The surface covered by the binder is one face of a small bacterial protein, the DUF4911 domain-containing protein. Neighbouring strands form most of it, with a short helical stretch and a loop at the edge. The face is mixed in character: greasy side chains lie beside an exposed arginine, two acidic residues and a run of tyrosines. Every structure and every outcome below is computed. Changes in binding were judged by how a structure prediction model rated the interface, and nothing was tested at the bench.

Target sequence: MRMDTITYRGIVDGSQIGYLNSIIDSYDGIAAVRTMDGPAGVIELWIAPEFEELVNTIIRDIADEIGLQSYYKASSRLSD

The starting binder was a helical minibinder of 90 residues.

Starting binder sequence: MDFEKAIEELKSLENKSPKTQAEILLEIMEEALEAGKGSDYVDEIFDILMKVYEKAKNSGDEEALEILKRVIKAVKKALIEMYERALRRQ

In silico complex, binder last:
């Protein structure tokens, strides 16, 4: 498990969070999905730095399936 | 409202009850949205919101949790607006 990660924040369809988790977990160790509020679909992705581009490609590829409404890179205190 | 000062004061209250912190979070977020500045502060608010939400859950503070649900709705609105504006600039 990596200690330094890149954080993205997003809004998805809350009913699709399980699907999103399944997709991300299938790629051994690239990111973790954290749910702030399931019903509202508010989530974070804690992404291993070397996999940032891959994860963003996956998110774009499944954006319609997960009902993506917002997705942006959060500020990082440690890597700046 | 001086949002930077209000957020800094909220950070100094980290030892206060989750309900008190939730009430302040809600005020800041709602006023920022009304002023059209929700996206300016949402990252800092999000960080504080995560900490306060965990405190409220761990202590079983149902009043704080109800207030925090309203904060989450305001944060969601700000995040959606921020994303939509970013898409329009491309």
């Amino acid at each position: 498990m990596r200690m330094d990660t890149i954080t993205y924040r997003g809004i998805v369809d809350g009913s699709q969070i399980g699907y999103l988790n399944s997709i991300i977990d299938s790629y051994d160790g690239i990111a973790a999905v954290r749910t702030m509020d399931g019903p509202a679909g508010v989530i974070e992705l804690w992404i291993a730095p070397e996999f940032e581009e891959l994860v963003n490609t996956i998110i774009r590829d499944i954006a319609d399936e997960i009902g993506l409404q917002s997705y942006y890179k959060a500020s990082s205190r440690l890597s700046d | 409202m001086d949002f930077e000062k209000a957020i800094e004061e909220l950070k100094s209250l980290e030892n206060k009850s989750p309900k008190t912190q939730a009430e302040i979070l809600l005020e800041i977020m709602e006023e920022a949205l009304e002023a059209g500045k929700g996206s300016d502060y949402v990252d800092e608010i999000f960080d504080i919101l995560m900490k306060v939400y965990e405190k409220a859950k761990n202590s079983g503070d149902e009043e704080a949790l109800e207030i925090l649900k309203r904060v989450i709705k305001a944060v969601k609105k700000a995040l959606i607006e921020m994303y939509e504006r970013a898409l329009r600039r491309q």

Two binder helices met the target. On helix 3, D43 and D47 formed salt bridges with target R9, D43 also hydrogen-bonded to target Y72, and F46 lay against target R9, M36, V42 and E44. L49 and M50 sat against target M36. On helix 4, I72, K76, L79, I80, M82 and Y83 ran across target D37, A40, I11 and the strand from Q69 to Y72. In each trial below, substitutions were made in the best design so far, called the incumbent.

## Trial 1: D47G

D47, on binder helix 3, paired its negative charge with the positive charge of target R9. The substitution D47G removed the whole side chain. Carrying D47G, the binder was predicted to be impaired in binding relative to the incumbent, which was retained. The model gave no reliable placement for G47 against the target. Glycine has no charge to offer an arginine, so the loss of the salt bridge is the likely reason.

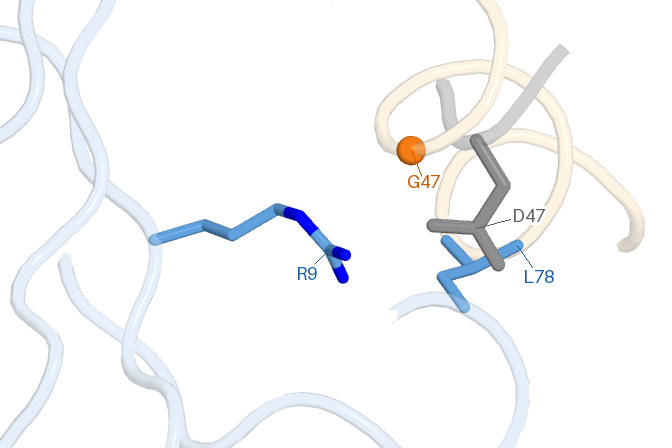
Close-up of D47G, with the old side chain in gray, the new one in orange and target residues R9 and L78 in blue. In every panel, a dashed line is a polar contact in that particular model; the text counts only contacts that most of the models share.

## Trial 2: D47I + Y83V

This trial joined two substitutions. D47 again held the salt bridge with target R9, while Y83, on helix 4, lay against target Q69, S70 and Y71. Here D47I + Y83V lowered predicted binding, and the incumbent stayed in place. Neither new side chain was positioned with confidence. Isoleucine cannot answer the charge of R9, and valine is much smaller than tyrosine; either change could have contributed, and the pair does not separate them.

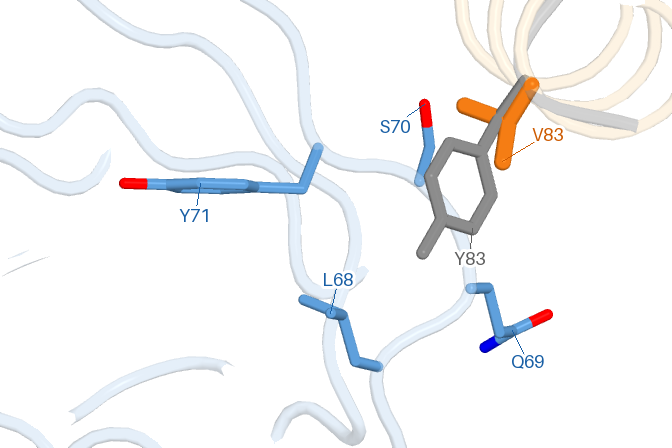
Close-up of Y83V, the variant laid onto the earlier design's pose, with target residues L68, Q69, S70 and Y71.

## Trial 3: V42R

Binder V42, on helix 3, made only marginal contact with target Y72. V42R replaced a small greasy side chain with a long, positively charged one. When V42R was put into the binder, predicted affinity for the target fell, and the incumbent was kept. R42 had no dependable position in the model. The slight contact made by V42 does not explain the result; the size and charge of arginine may simply have suited this spot poorly.

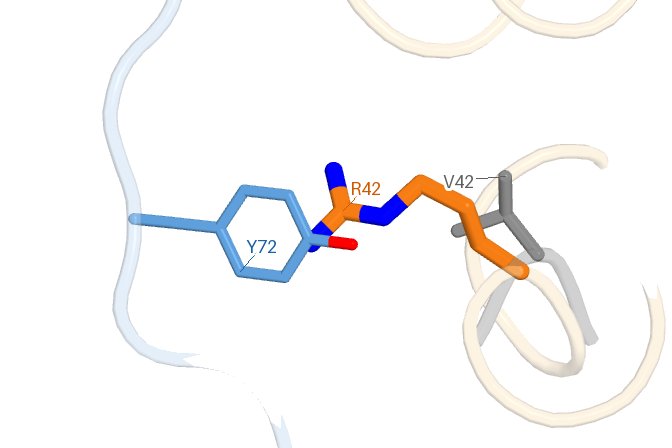
Close-up of V42R, the variant laid onto the earlier design's pose, with target residue Y72.

## Trial 4: K76I

K76, on helix 4, rested against target I11 and A40, and its side chain hydrogen-bonded to the backbone of A40. K76I kept a greasy character but removed the amine. K76I was evaluated for its effect on binding to the target, and the computed call was unfavorable, so the incumbent stood. The model did not place I76 reliably. Isoleucine cannot form the hydrogen bond that lysine made, which is a plausible cause.

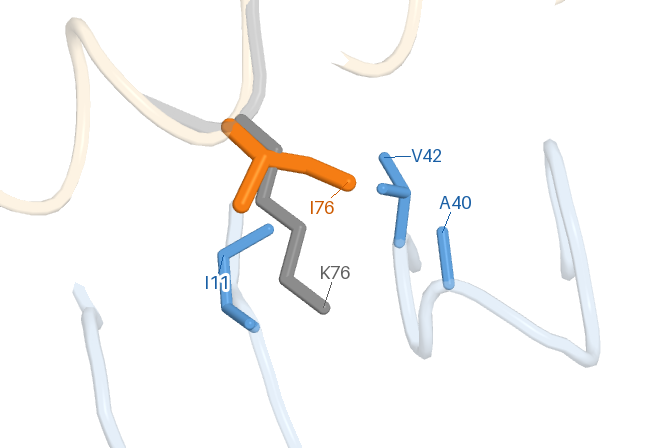
Close-up of K76I, the variant laid onto the earlier design's pose, with target residues I11, A40 and V42.

## Trial 5: L25I + Y53K

L25, on helix 2, had no lasting contact with the target. Y53, on helix 3, only grazed target M36 and D37. Carrying L25I + Y53K, the binder was predicted to be improved in binding relative to the incumbent, and it became the new incumbent. I25 still had no steady contact, whereas K53 formed a salt bridge with target D37 and a side-chain hydrogen bond to the backbone of M36. Opposite charges at position 53 offer a likely reason, although the two substitutions were not tried apart.

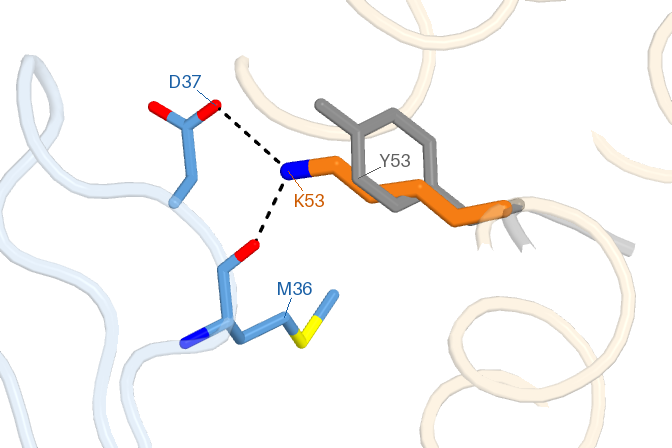
Close-up of Y53K, with target residues M36 and D37.

## Trial 6: D43L

In the incumbent, D43 held a salt bridge with target R9, and its side chain hydrogen-bonded to Y72, to S75 and to the backbone of S75. It also lay against Y72. Here D43L lowered predicted binding, and the incumbent was retained. L43 kept only the contact with Y72, and F46 no longer reached target E44. Leucine can neither pair with a charge nor hydrogen-bond through its side chain, which probably accounts for the drop.

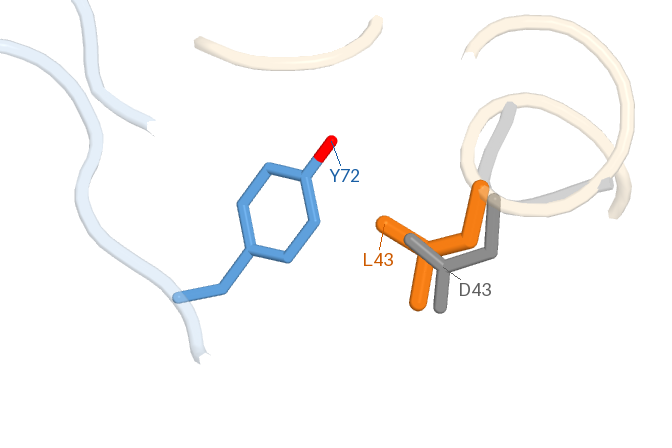
Close-up of D43L, the old binder laid onto the new pose, with target residue Y72.

## Trial 7: L79D

L79, on helix 4, sat against target I11 and Y72, while its own backbone hydrogen-bonded to S70. L79D put a negative charge in that greasy setting. When L79D was put into the binder, predicted affinity for the target fell by a large margin, and the incumbent stayed. D79 could not be placed with confidence. A charged side chain gains little beside isoleucine, and this mismatch is the likely reason.

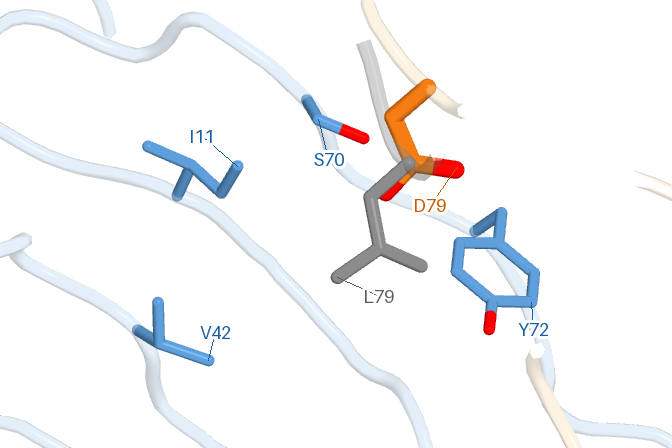
Close-up of L79D, the variant laid onto the earlier design's pose, with target residues I11, V42, S70 and Y72.

## Trial 8: K53R

K53 held the salt bridge with target D37 and the side-chain hydrogen bond to the backbone of M36. K53R kept the positive charge but changed the size and shape of the group carrying it. K53R was evaluated for its effect on binding to the target, and the predicted call was unfavorable; the incumbent was kept. R53 had no trustworthy position. Since the charge was the same, charge alone cannot explain the result, and the bulkier end of arginine may have fitted less well.

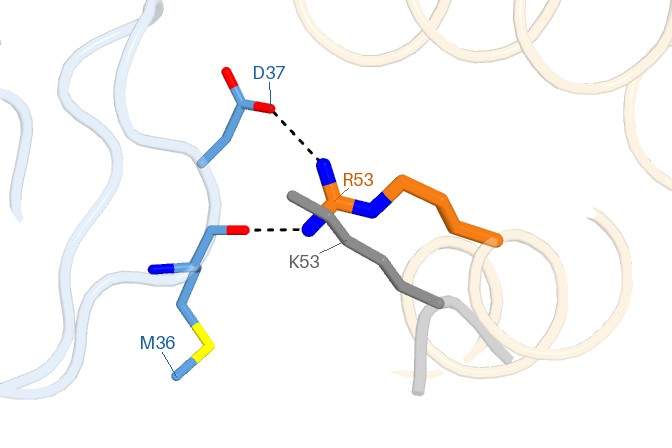
Close-up of K53R, with target residues M36 and D37.

## Trial 9: I72D

I72, on helix 4, lay against target D37. I72D exchanged a greasy side chain for an acidic one. Carrying I72D, the binder was predicted to be strongly impaired in binding relative to the incumbent, which remained in place. The model found no secure arrangement for D72. An aspartate here would bring a second negative charge towards D37, so repulsion is a reasonable inference.

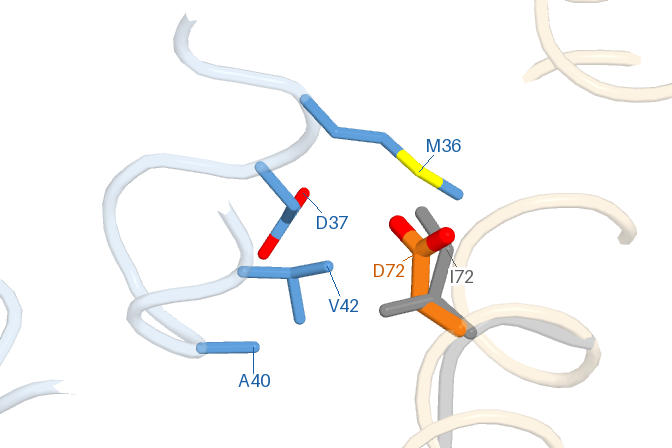
Close-up of I72D, the variant laid onto the earlier design's pose, with target residues M36, D37, A40 and V42.

## Trial 10: D43T + D47Q

Both substitutions fell on helix 3. D43 held its salt bridge with target R9 and its hydrogen bonds to Y72 and S75; D47 also paired with R9, though it lay near the like charge of target E44. Here D43T + D47Q lowered predicted binding sharply, and the incumbent was retained. Neither T43 nor Q47 was placed reliably. Together they removed both negative charges facing R9, which probably mattered, but the trial does not divide the loss between them.

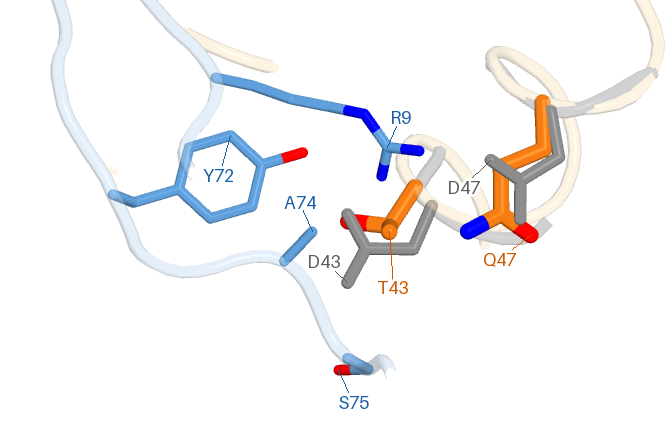
Close-up of D43T + D47Q, the variant laid onto the earlier design's pose, with target residues R9, Y72, A74 and S75.

## Trial 11: M82A

M82, on helix 4, lay against target Y72. M82A cut this long side chain down to a single methyl group. When M82A was put into the binder, predicted affinity for the target rose by a large margin, and the variant became the new incumbent. A82 still touched Y72. Elsewhere D43 gained contact with target A74, I72 with M36, and K76 with A40, while D43 lost its hydrogen bond to the S75 side chain. The smaller residue may have let the helices settle closer to the target.

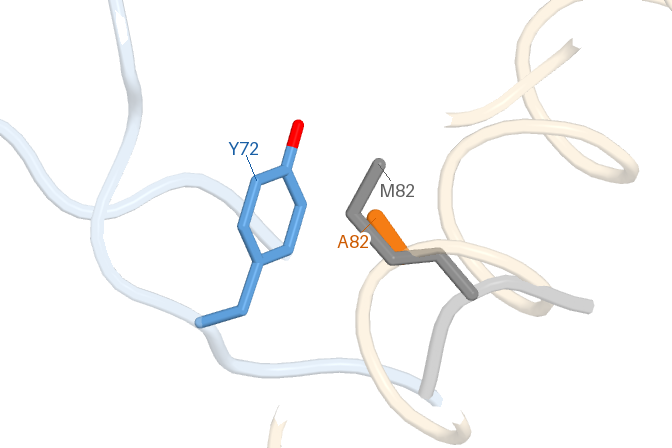
Close-up of M82A, with target residue Y72.

## Trial 12: D43E

D43 now contacted R9 twice, through a salt bridge and through a hydrogen bond from its own backbone. Its side chain also hydrogen-bonded to Y72 and to the backbone of S75, and it lay against Y72 and A74. D43E kept the charge and lengthened the side chain. D43E was evaluated for its effect on binding to the target, and the computed call was strongly unfavorable; the incumbent stood. E43 had no confident placement. With the charge unchanged, the extra length is the likely problem.

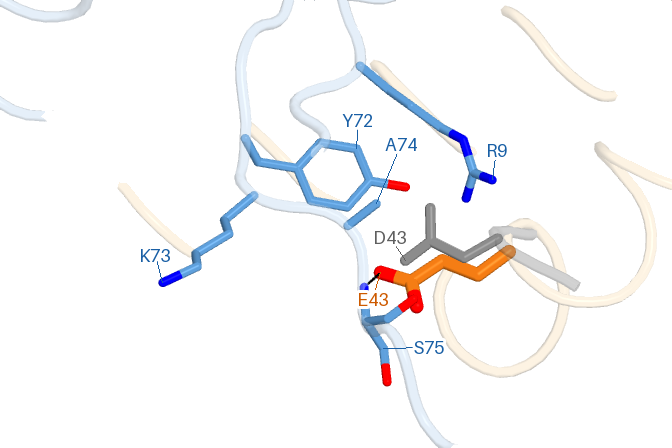
Close-up of D43E, with target residues R9, Y72, K73, A74 and S75.

## Trial 13: L79M

L79 lay against target I11 and Y72, with its backbone hydrogen-bonded to S70. L79M kept the position greasy but made the side chain longer and more flexible. Carrying L79M, the binder was predicted to be improved in binding relative to the incumbent, and it took over as the incumbent. M79 reached R9, G10, I11, V42 and Y72 and kept the backbone bond to S70. L49 and I72 lost contact with M36, and I80 with I11. The wider reach of methionine probably outweighed those losses.

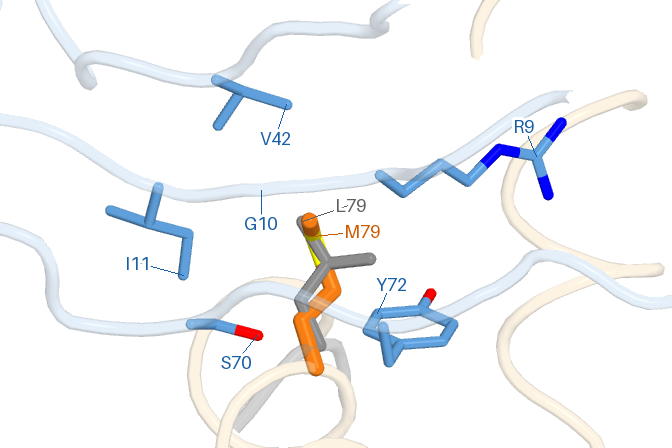
Close-up of L79M, with target residues R9, G10, I11, V42, S70 and Y72.

## Trial 14: M50H + K53E

M50, on helix 3, lay against target M36, and K53 held its salt bridge with D37 and its hydrogen bond to the backbone of M36. Here M50H + K53E lowered predicted binding greatly, and the incumbent was kept. H50 still touched M36, but E53 sat near D37 with the same charge, and D43 lost its backbone hydrogen bond to R9. Repulsion at position 53 is a likely contributor; the part played by M50H remains unknown.

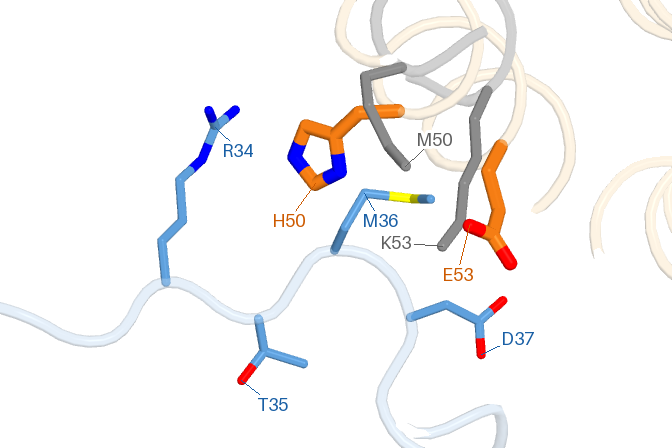
Close-up of K53E + M50H, with target residues R34, T35, M36 and D37.

## Trial 15: M79Y

M79 spanned target R9, G10, I11, V42 and Y72, with its backbone bonded to S70. M79Y brought in a bulky, rigid aromatic ring. When M79Y was put into the binder, predicted affinity for the target fell by a large margin, and the incumbent stayed. The binder was modelled in a different pose, where Y79 lay against G18 and Y19 and hydrogen-bonded to S22. The ring may have been too large for the original site.

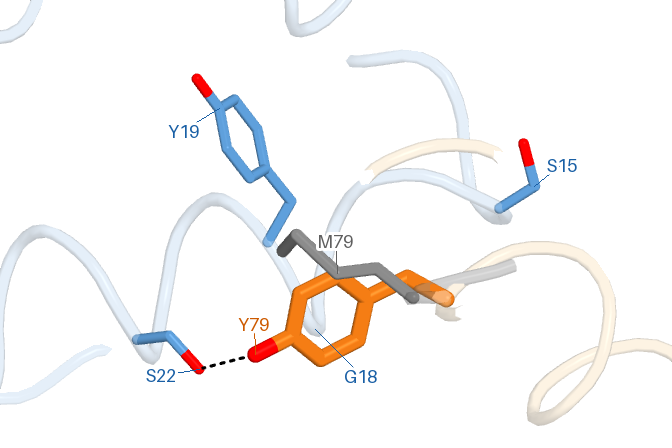
Close-up of M79Y, the old binder laid onto the new pose, with target residues S15, G18, Y19 and S22.

## Trial 16: D43E + F46Q

D43 held its network with R9, Y72, A74 and S75, and F46 lay against target R9, M36, V42 and E44. D43E + F46Q was evaluated for its effect on binding to the target, and the predicted call was strongly unfavorable; the incumbent was retained. Neither new side chain was placed with confidence. D43E alone had already been predicted to be much worse in an earlier incumbent. Glutamine, being polar, may have added to the loss by giving up greasy contact, but its share was not isolated.

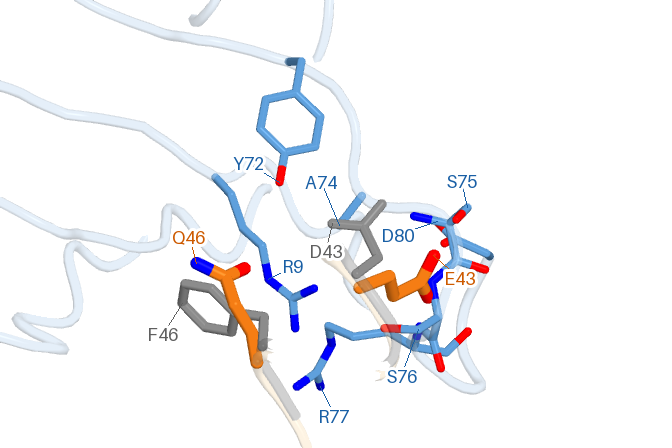
Close-up of D43E + F46Q, the variant laid onto the earlier design's pose, with target residues R9, Y72, A74, S75, S76, R77 and D80.

## Trial 17: Y83I

Y83 lay against target Q69, S70 and Y71. Y83I replaced its aromatic ring with a smaller, branched greasy side chain. Carrying Y83I, the binder was predicted to be strongly impaired in binding relative to the incumbent, which was kept. I83 touched S70, Y71 and Y72 but not Q69. L49 and I72 gained contact with M36, while D43 lost its backbone hydrogen bond to R9. Loss of the ring is a plausible cause, though the contacts alone do not explain so large a fall.

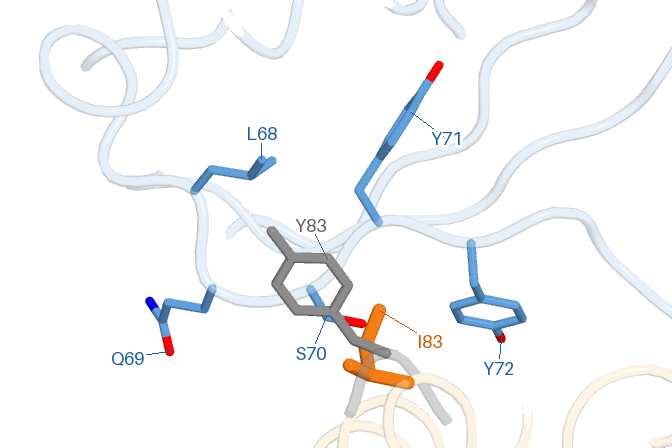
Close-up of Y83I, with target residues L68, Q69, S70, Y71 and Y72.

## The final design

The best design overall was the incumbent from trial 13, carrying L25I + Y53K + L79M + M82A. It was predicted to bind far better than the starting binder, with a confidently modelled interface.

Final binder sequence: MDFEKAIEELKSLENKSPKTQAEIILEIMEEALEAGKGSDYVDEIFDILMKVKEKAKNSGDEEALEILKRVIKAVKKAMIEAYERALRRQ

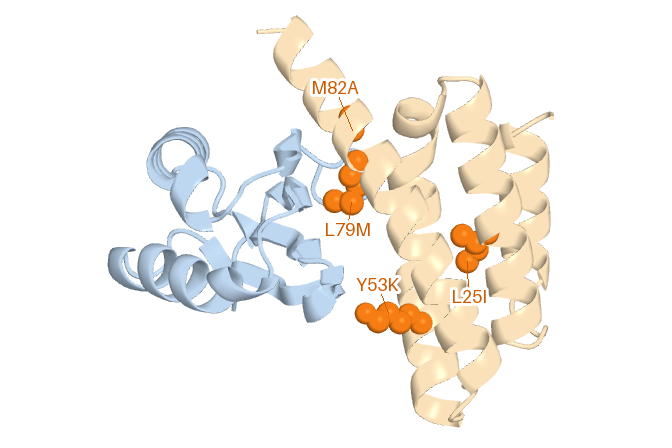
The whole final complex, with the target in pale blue, the binder in pale orange and the side chains that differ from the start shown as orange spheres.

## What this target wants from a binder

The predictions favored a binder that answered target R9 with acid. Position 43 called for aspartate itself: leucine gave up the charge and glutamate was too long or otherwise ill suited, and both were predicted to be worse. Position 47 also favored aspartate. Glycine alone lowered predicted binding there, and the trials with isoleucine and glutamine agreed, though each carried a second substitution.

Near target D37, lysine was favored at position 53. Arginine was predicted to be worse despite its equal charge, and the glutamate trial, which included a second change, pointed the same way. Position 72 favored a greasy side chain over an acid. At position 76, lysine, which could bond to the backbone of A40, was favored over isoleucine.

Position 79 favored a long, flexible, greasy side chain: methionine over leucine, with aspartate and tyrosine both strongly disfavored. Position 82 favored a small residue against Y72, and position 83 favored tyrosine over isoleucine. Phenylalanine at 46 had broad contacts, but its value was never tested alone. The predictions advised against adding acid near D37, removing it near R9, or placing arginine at position 42.